# Substitutions in an antibody Fv against a DUF3168 domain-containing protein

Target, a DUF3168 domain-containing protein from Actinomycetes: MTDRFDTVLADLVRELREAGIGRVDWDPSRLIAPCAVVTLTELEPGTLDGDLTATWETVLIAPDLSRTASIRQLASLLGAALTVIDTDDRIRASSVSLPSSGQHRLPALIITHTTPVKGT

Starting Fv, numbered sequentially along each chain: VH: QVQLKESGPGLVAPSQSLSITCTVSGFSLTSRGVHWVRQPPGKGLEWLGIIRYIGIIEYDSALMSRLSISKDNSKSQVFLKMNSLQSTDTAMYYCASGYFFRRLPLEYWGQGTLVTVSA VL: DVLMTQTPLSLPVSLGDQASISCRSSQILLAIKGKAYLEWYLQKPGQSPKLLIYKTSNRASGVPDRFSGSGSGTDFTLKISGVEAEDLGVYYCFQSQIAPDTFGGGTQLEIK

Predicted structure:
Amino acid sequence: MTDRFDTVLADLVRELREAGIGRVDWDPSRLIAPCAVVTLTELEPGTLDGDLTATWETVLIAPDLSRTASIRQLASLLGAALTVIDTDDRIRASSVSLPSSGQHRLPALIITHTTPVKGT
Amino acid sequence: QVQLKESGPGLVAPSQSLSITCTVSGFSLTSRGVHWVRQPPGKGLEWLGIIRYIGIIEYDSALMSRLSISKDNSKSQVFLKMNSLQSTDTAMYYCASGYFFRRLPLEYWGQGTLVTVSA
Amino acid sequence: DVLMTQTPLSLPVSLGDQASISCRSSQILLAIKGKAYLEWYLQKPGQSPKLLIYKTSNRASGVPDRFSGSGSGTDFTLKISGVEAEDLGVYYCFQSQIAPDTFGGGTQLEIK
């Protein structure tokens, strides 16, 4: 079923929460790790029938614990996220800061994936 | 028209801190991220980090303990701060941005601002 | 971090020649679907860098057809057919497939 990108975004957030990621949002301003952020990074014309292809980046963010504990948290977040997301591009390991925590660096995995969306 | 412009201190003493402001126009910081890139005189480009449009920040791994990036959406300004300056931090500092929502590529660049770290 | 090694460091050419610039990554830039996130930038003397190619082979808006990018895995190439005077400067590859983003060391294209 093809929906507007704002509906697809809301569905992604809901499904990630249902998969067990307790804090998921498109607005990271109040998020605390462990969490996930779903962002739109691209809209392109689809191949047929005038639909668009949306590219999402879903950022999985673990708290900054011991190295082993942080890796285990990222692995748990990834396992949950992959029950919802079919990645067809890349997953990047990164270090990120959330707006809510200032400059504190947190370990992260970034999943790039696409869905069809309606233009209107 | 998309434009970015860097403004920095010019000359800074070692061990002090650097602050550079990137002022953007022609787009909203709520719709595009901004990267920081530097270039020491006569040397190559070095990526420093990005603040994404949603406010998540990524950093270069070697410099991340000394860097901070922040923004003020209402003032259309992005800030780079770097602590514990060394002479090797002397460089031209650029801010750069891409297309609506995209992290990459870096289609728009500021003219750069030279920062010299000297004793 | 991924080290991006460019060869040659300097490439002297005559106008009208074909030029080929190599960029090699220290790790495989694996793209499951599509092309790797690898870009090429040109920096002319005294200017900011300018985007030429993104996602390995896509030309940016306004970039002439004489520029073409290709490659996969660890080996990437920028080709310039029929070099013109405006093409002179330093070329940088840039990868964002594996964090953190990294530039190559640069290749200077210059007249013989």

All structures here are computed, and every statement about binding is a prediction from a modelled interface, not a measurement.

## Step 1: VH I54S, VH F101L, VL I32Y

Q: What happens when three hydrophobic loop residues change together?

A: The variant ranks far lower, so the start remains the working design. Originally VH I54 in CDR-H2 rests on target P28 and T39, VH F101 in CDR-H3 on target L40 and T41, and VL I32 in CDR-L1 on target D88 and D89. The variant cannot be placed reliably, and no single substitution can be blamed.

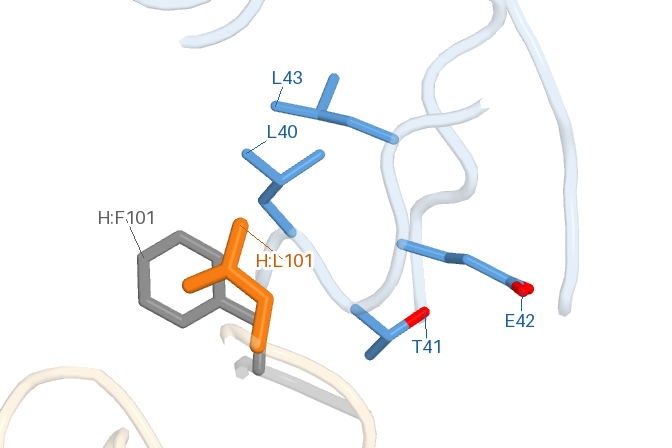
VH F101L near target L40, T41, E42 and L43, with the old side chain gray, the new one orange and target residues blue. These views use one predicted model apiece and draw its polar contacts as dashes; a bond that most other predictions lack is treated as absent in the text.

## Step 2: VH G55P, VH F101D, VL D101Y

Q: How does the design respond to a proline and two changes of charge?

A: Predicted binding is greatly reduced, and none is kept. The pose is uncertain, so we can only infer why. Proline constrains CDR-H2 where VH G55 skims target S97 and P99, aspartate puts a charge beside target L40, and tyrosine cannot make the salt bridge from VL D101 in CDR-L3 to target R92.

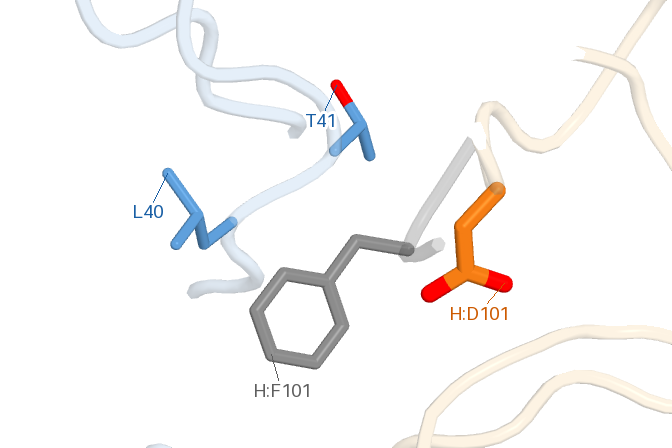
VH F101D near target L40 and T41, with the variant laid onto the earlier design's pose.

## Step 3: VH Y59L

Q: Can leucine stand in for this CDR-H2 tyrosine?

A: It comes out behind in the prediction, and tyrosine stays. VH Y59 hydrogen-bonds to target Q103 and lies against target R105. Leucine has neither hydroxyl nor flat ring, a plausible reason, though the variant's placement is too doubtful to confirm it.

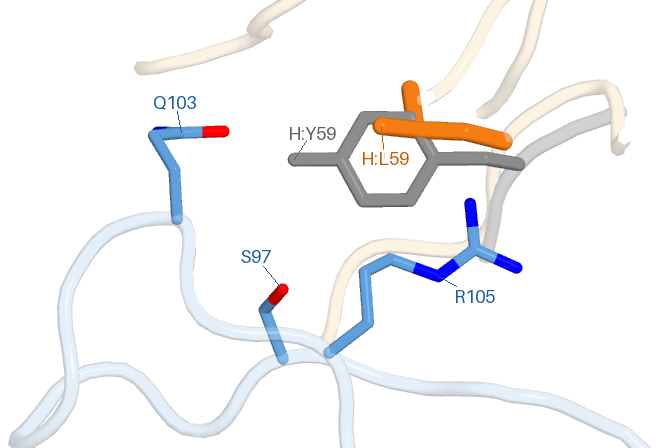
VH Y59L near target S97, Q103 and R105.

## Step 4: VH I54V, VL I32L

Q: What do two conservative replacements of isoleucine do?

A: The modelled interaction gets stronger, and this becomes the working design. VH V54 still covers target P28 and T39, while VL L32 keeps target D89 but leaves D88. VH Y53 gains packing on target L40 and VL Y37 on target D89, although VL K55 loses its salt bridge to target E42. The pair shares the credit.

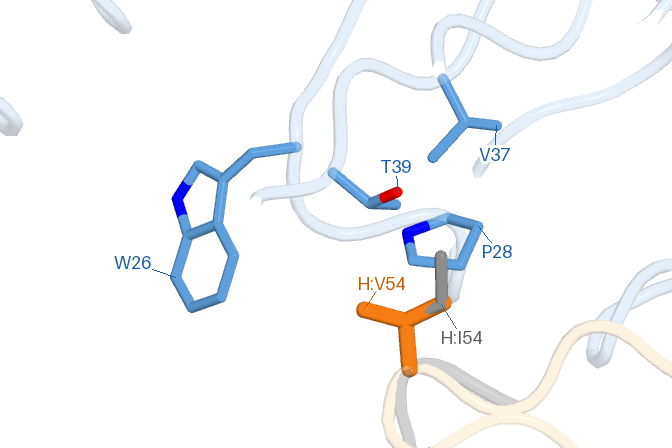
VH I54V near target W26, P28, V37 and T39.

## Step 5: VH I57T, VH F101L

Q: What follows from a polar residue in CDR-H2 and a smaller one in CDR-H3?

A: The pair ranks lower and is set aside. VH I57 packs against target S97 and shares a backbone hydrogen bond with it, while VH F101 covers target L40 and T41. Both replacements offer less nonpolar surface, but without a dependable pose their contacts are unknown.

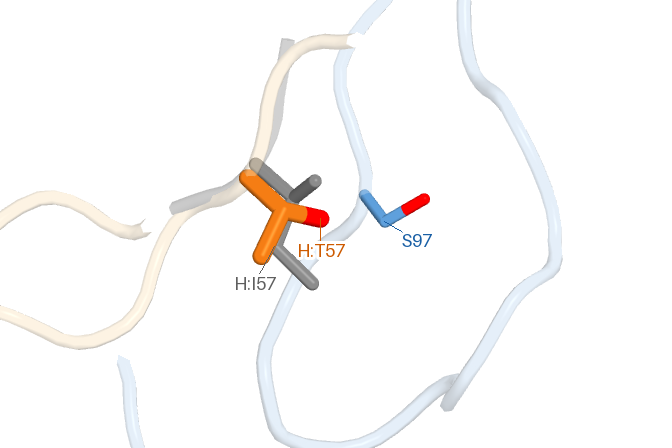
VH I57T beside target S97.

## Step 6: VH R52K, VH R102Y, VL Y37N

Q: What is the effect of replacing two arginines and a tyrosine?

A: Predicted binding is reduced, and the working design stands. In CDR-H2, VH K52 preserves the salt bridge to target E57 and still sits near the like charge of target R92. In CDR-H3, VH Y102 gives up arginine's salt bridge to target E42 and backbone hydrogen bond with T41. In CDR-L1, VL N37 loses tyrosine's hold on target D89 and R90. These losses probably outweigh gains elsewhere, including the restored salt bridge from VL K55 to target E42.

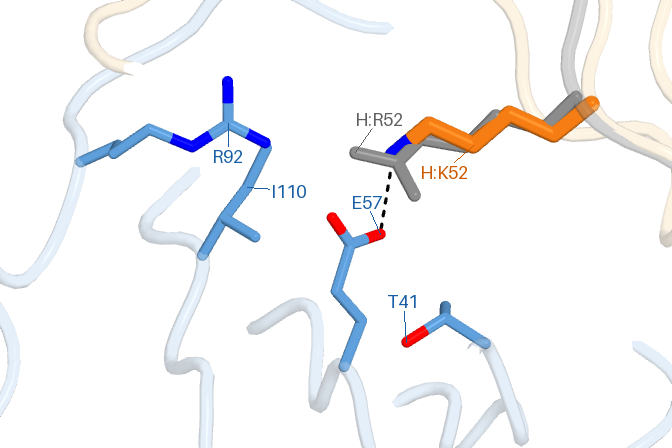
VH R52K near target T41, E57, R92 and I110.

## Step 7: VH G55I, VH Y59D

Q: How does CDR-H2 take a branched side chain and an acid?

A: The variant falls far behind in the prediction and is dropped. No trustworthy pose emerges. Isoleucine may strain the loop at VH G55, and aspartate, though opposite in charge to target R105, lacks the ring that VH Y59 lays against it.

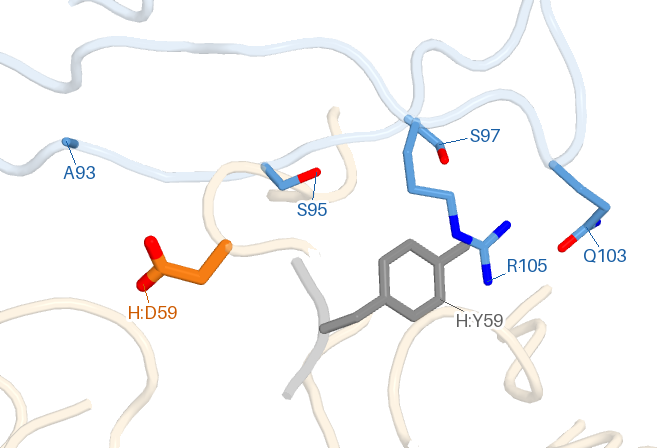
VH Y59D, laid onto the earlier design's pose, near target A93, S95, S97, Q103 and R105.

## Step 8: VH I57T

Q: What does this threonine do alone?

A: The modelled interaction gets weaker, so isoleucine stays. The backbone hydrogen bond with target S97 survives, but the side-chain packing disappears. That lost packing is the likely cost.

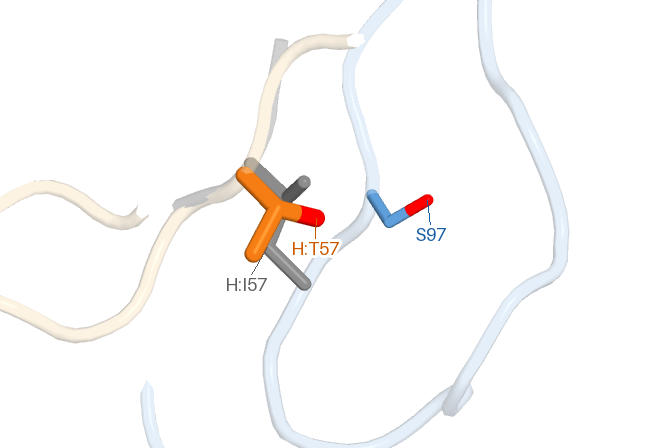
VH I57T beside target S97.

## Step 9: VH Y59L

Q: How does this leucine fare in the current working design?

A: It ranks lower again and is not kept. Leucine makes no lasting contact where tyrosine lay on target R105, and framework residues VH M64 and L67 lose their backbone hydrogen bonds to that arginine. The ring may help hold it in position.

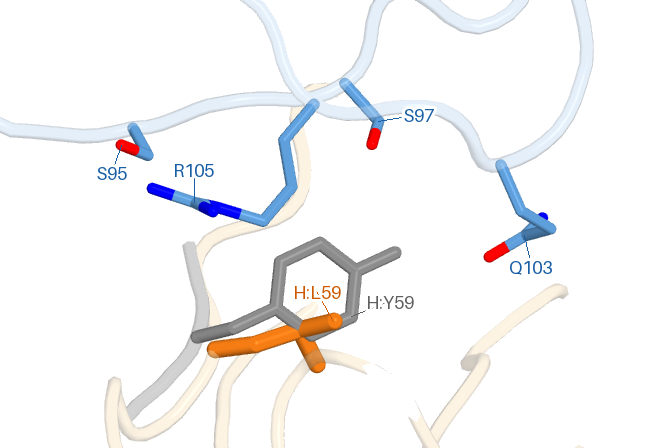
VH Y59L near target S95, S97, Q103 and R105.

## Step 10: VL I98V

Q: Does one methyl group matter at this CDR-L3 position?

A: Predicted binding is essentially unchanged, and the working design stays. Isoleucine only grazes target R92, and valine only grazes R90. Elsewhere VL K55 gains a salt bridge to target E44 while other contacts slip, including the backbone hydrogen bond from VH R102 to target T41.

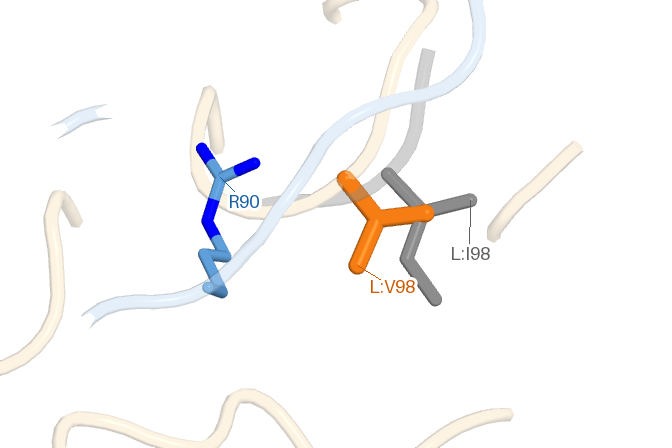
VL I98V beside target R90.

## Step 11: VH V54I, VH E107D, VL L32I

Q: What if both isoleucines return and a CDR-H3 acid is shortened?

A: This combination comes out ahead in the prediction and becomes the working design. VH I54 covers the same target P28 and T39, and VL I32 regains target D88. Only VH E107D now separates the sequence from the start, which points to that substitution. Yet neither acid touches the target steadily, so contacts do not explain the gain.

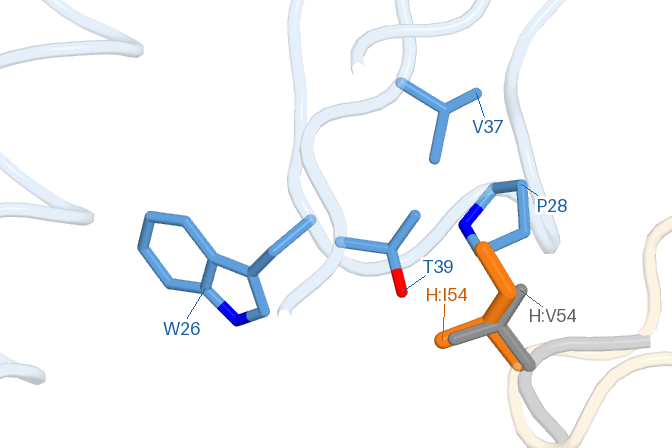
VH V54I near target W26, P28, V37 and T39.

## Step 12: VH I54V

Q: What does valine do here as a single substitution?

A: Predicted binding is improved, and valine is carried forward. Packing on target P28 and T39 persists. VH Y59 and the backbone of VH I69 gain hydrogen bonds to target Q103, while VH E58 loses one to target S94. The smaller side chain may let CDR-H2 settle differently.

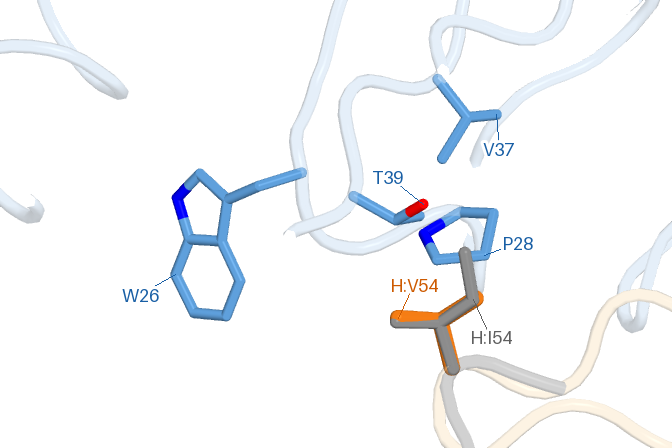
VH I54V near target W26, P28, V37 and T39.

## Step 13: VH I57T, VH F101L, VH R103L

Q: What happens when the pair from step 5 is joined by a further CDR-H3 leucine?

A: The variant ranks far higher and becomes the working design. VH T57 keeps only its backbone bond to target S97, and VH L101 still covers target L40 and T41. VH R103 sat close to the positive target R92, whereas leucine removes that charge and packs on target T41.

Since the other two substitutions ranked lower as a pair, relief of repulsion is the likeliest explanation. The background has changed too, however, and VH R103L is never tested alone.

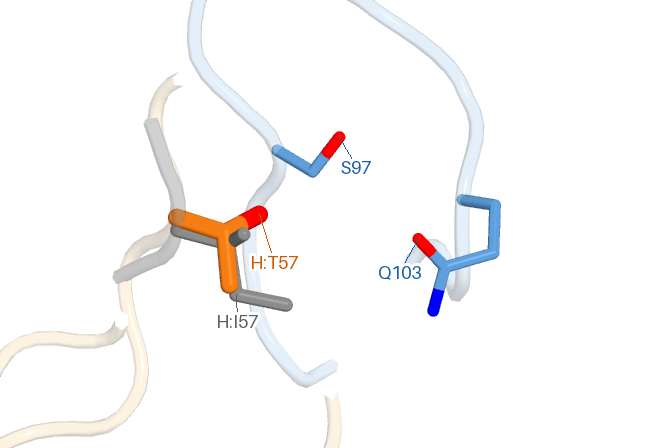
VH I57T near target S97 and Q103.

## Step 14: VH G55Y, VH Y59H, VL S96Y

Q: What do three new aromatic side chains bring?

A: The modelled interaction gets much weaker, and none is kept. VH Y55 packs on target P99, and VH H59 keeps the packing on target R105 and adds a hydrogen bond. In CDR-L3, VL Y96 trades serine's side-chain hydrogen bond to target R90 for one to R92 and packs on both. VH R52 loses packing on target E57, but the contacts hardly explain so large a drop. Loop strain from replacing glycine is one possibility.

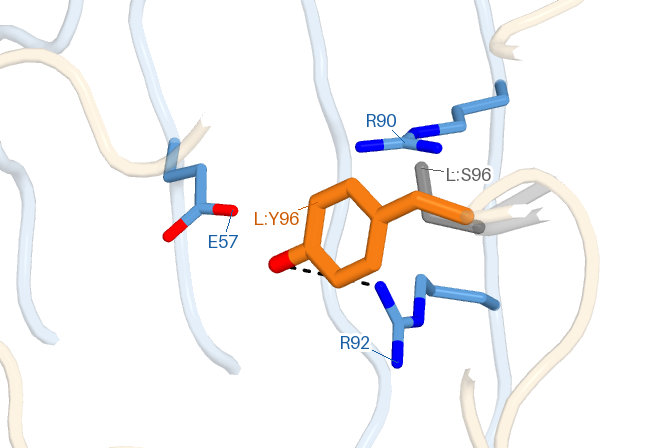
VL S96Y near target E57, R90 and R92.

## What this target wants

The best design comes from step 13. It carries VH I54V, I57T, F101L, R103L and E107D, has a confidently modelled interface and ranks far above the start.

Its sequence: VH: QVQLKESGPGLVAPSQSLSITCTVSGFSLTSRGVHWVRQPPGKGLEWLGIIRYVGITEYDSALMSRLSISKDNSKSQVFLKMNSLQSTDTAMYYCASGYFLRLLPLDYWGQGTLVTVSA VL: DVLMTQTPLSLPVSLGDQASISCRSSQILLAIKGKAYLEWYLQKPGQSPKLLIYKTSNRASGVPDRFSGSGSGTDFTLKISGVEAEDLGVYYCFQSQIAPDTFGGGTQLEIK

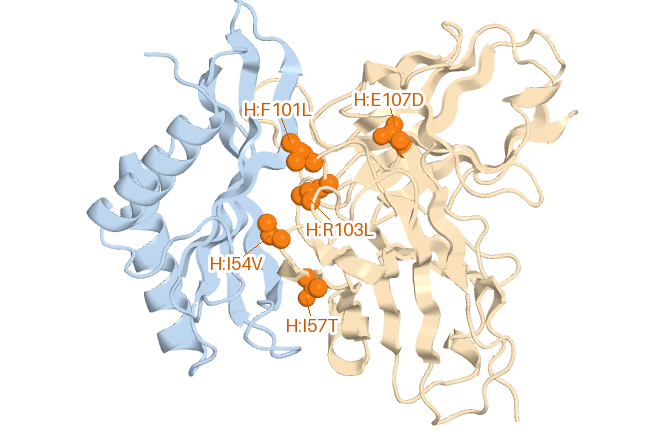
The whole final complex, with the target pale blue, the binder pale orange and side chains that differ from the start as orange spheres.

The predictions favor nonpolar side chains at VH 54 and 56 around target P28, V37, T39 and V96, with valine preferred at VH 54. Leucines at VH 101 and 103 suit target L40 and T41. VH 57 supplies a backbone bond to target S97, although threonine alone is no improvement there. Tyrosine is favored at VH 59, against target R105.

The best model also pairs opposite charges: VH R52 with target E57, VH R102 with target E42, and VH E58 and VL D101 with target R92. VL I32, K33, Y37 and S96 cover target D88 to R90.

The predictions argue against leucine at VH 59 and, more tentatively, against a positive charge at VH 103 or replacing VH G55. Every variant without that glycine ranks far lower, but each carries other substitutions too.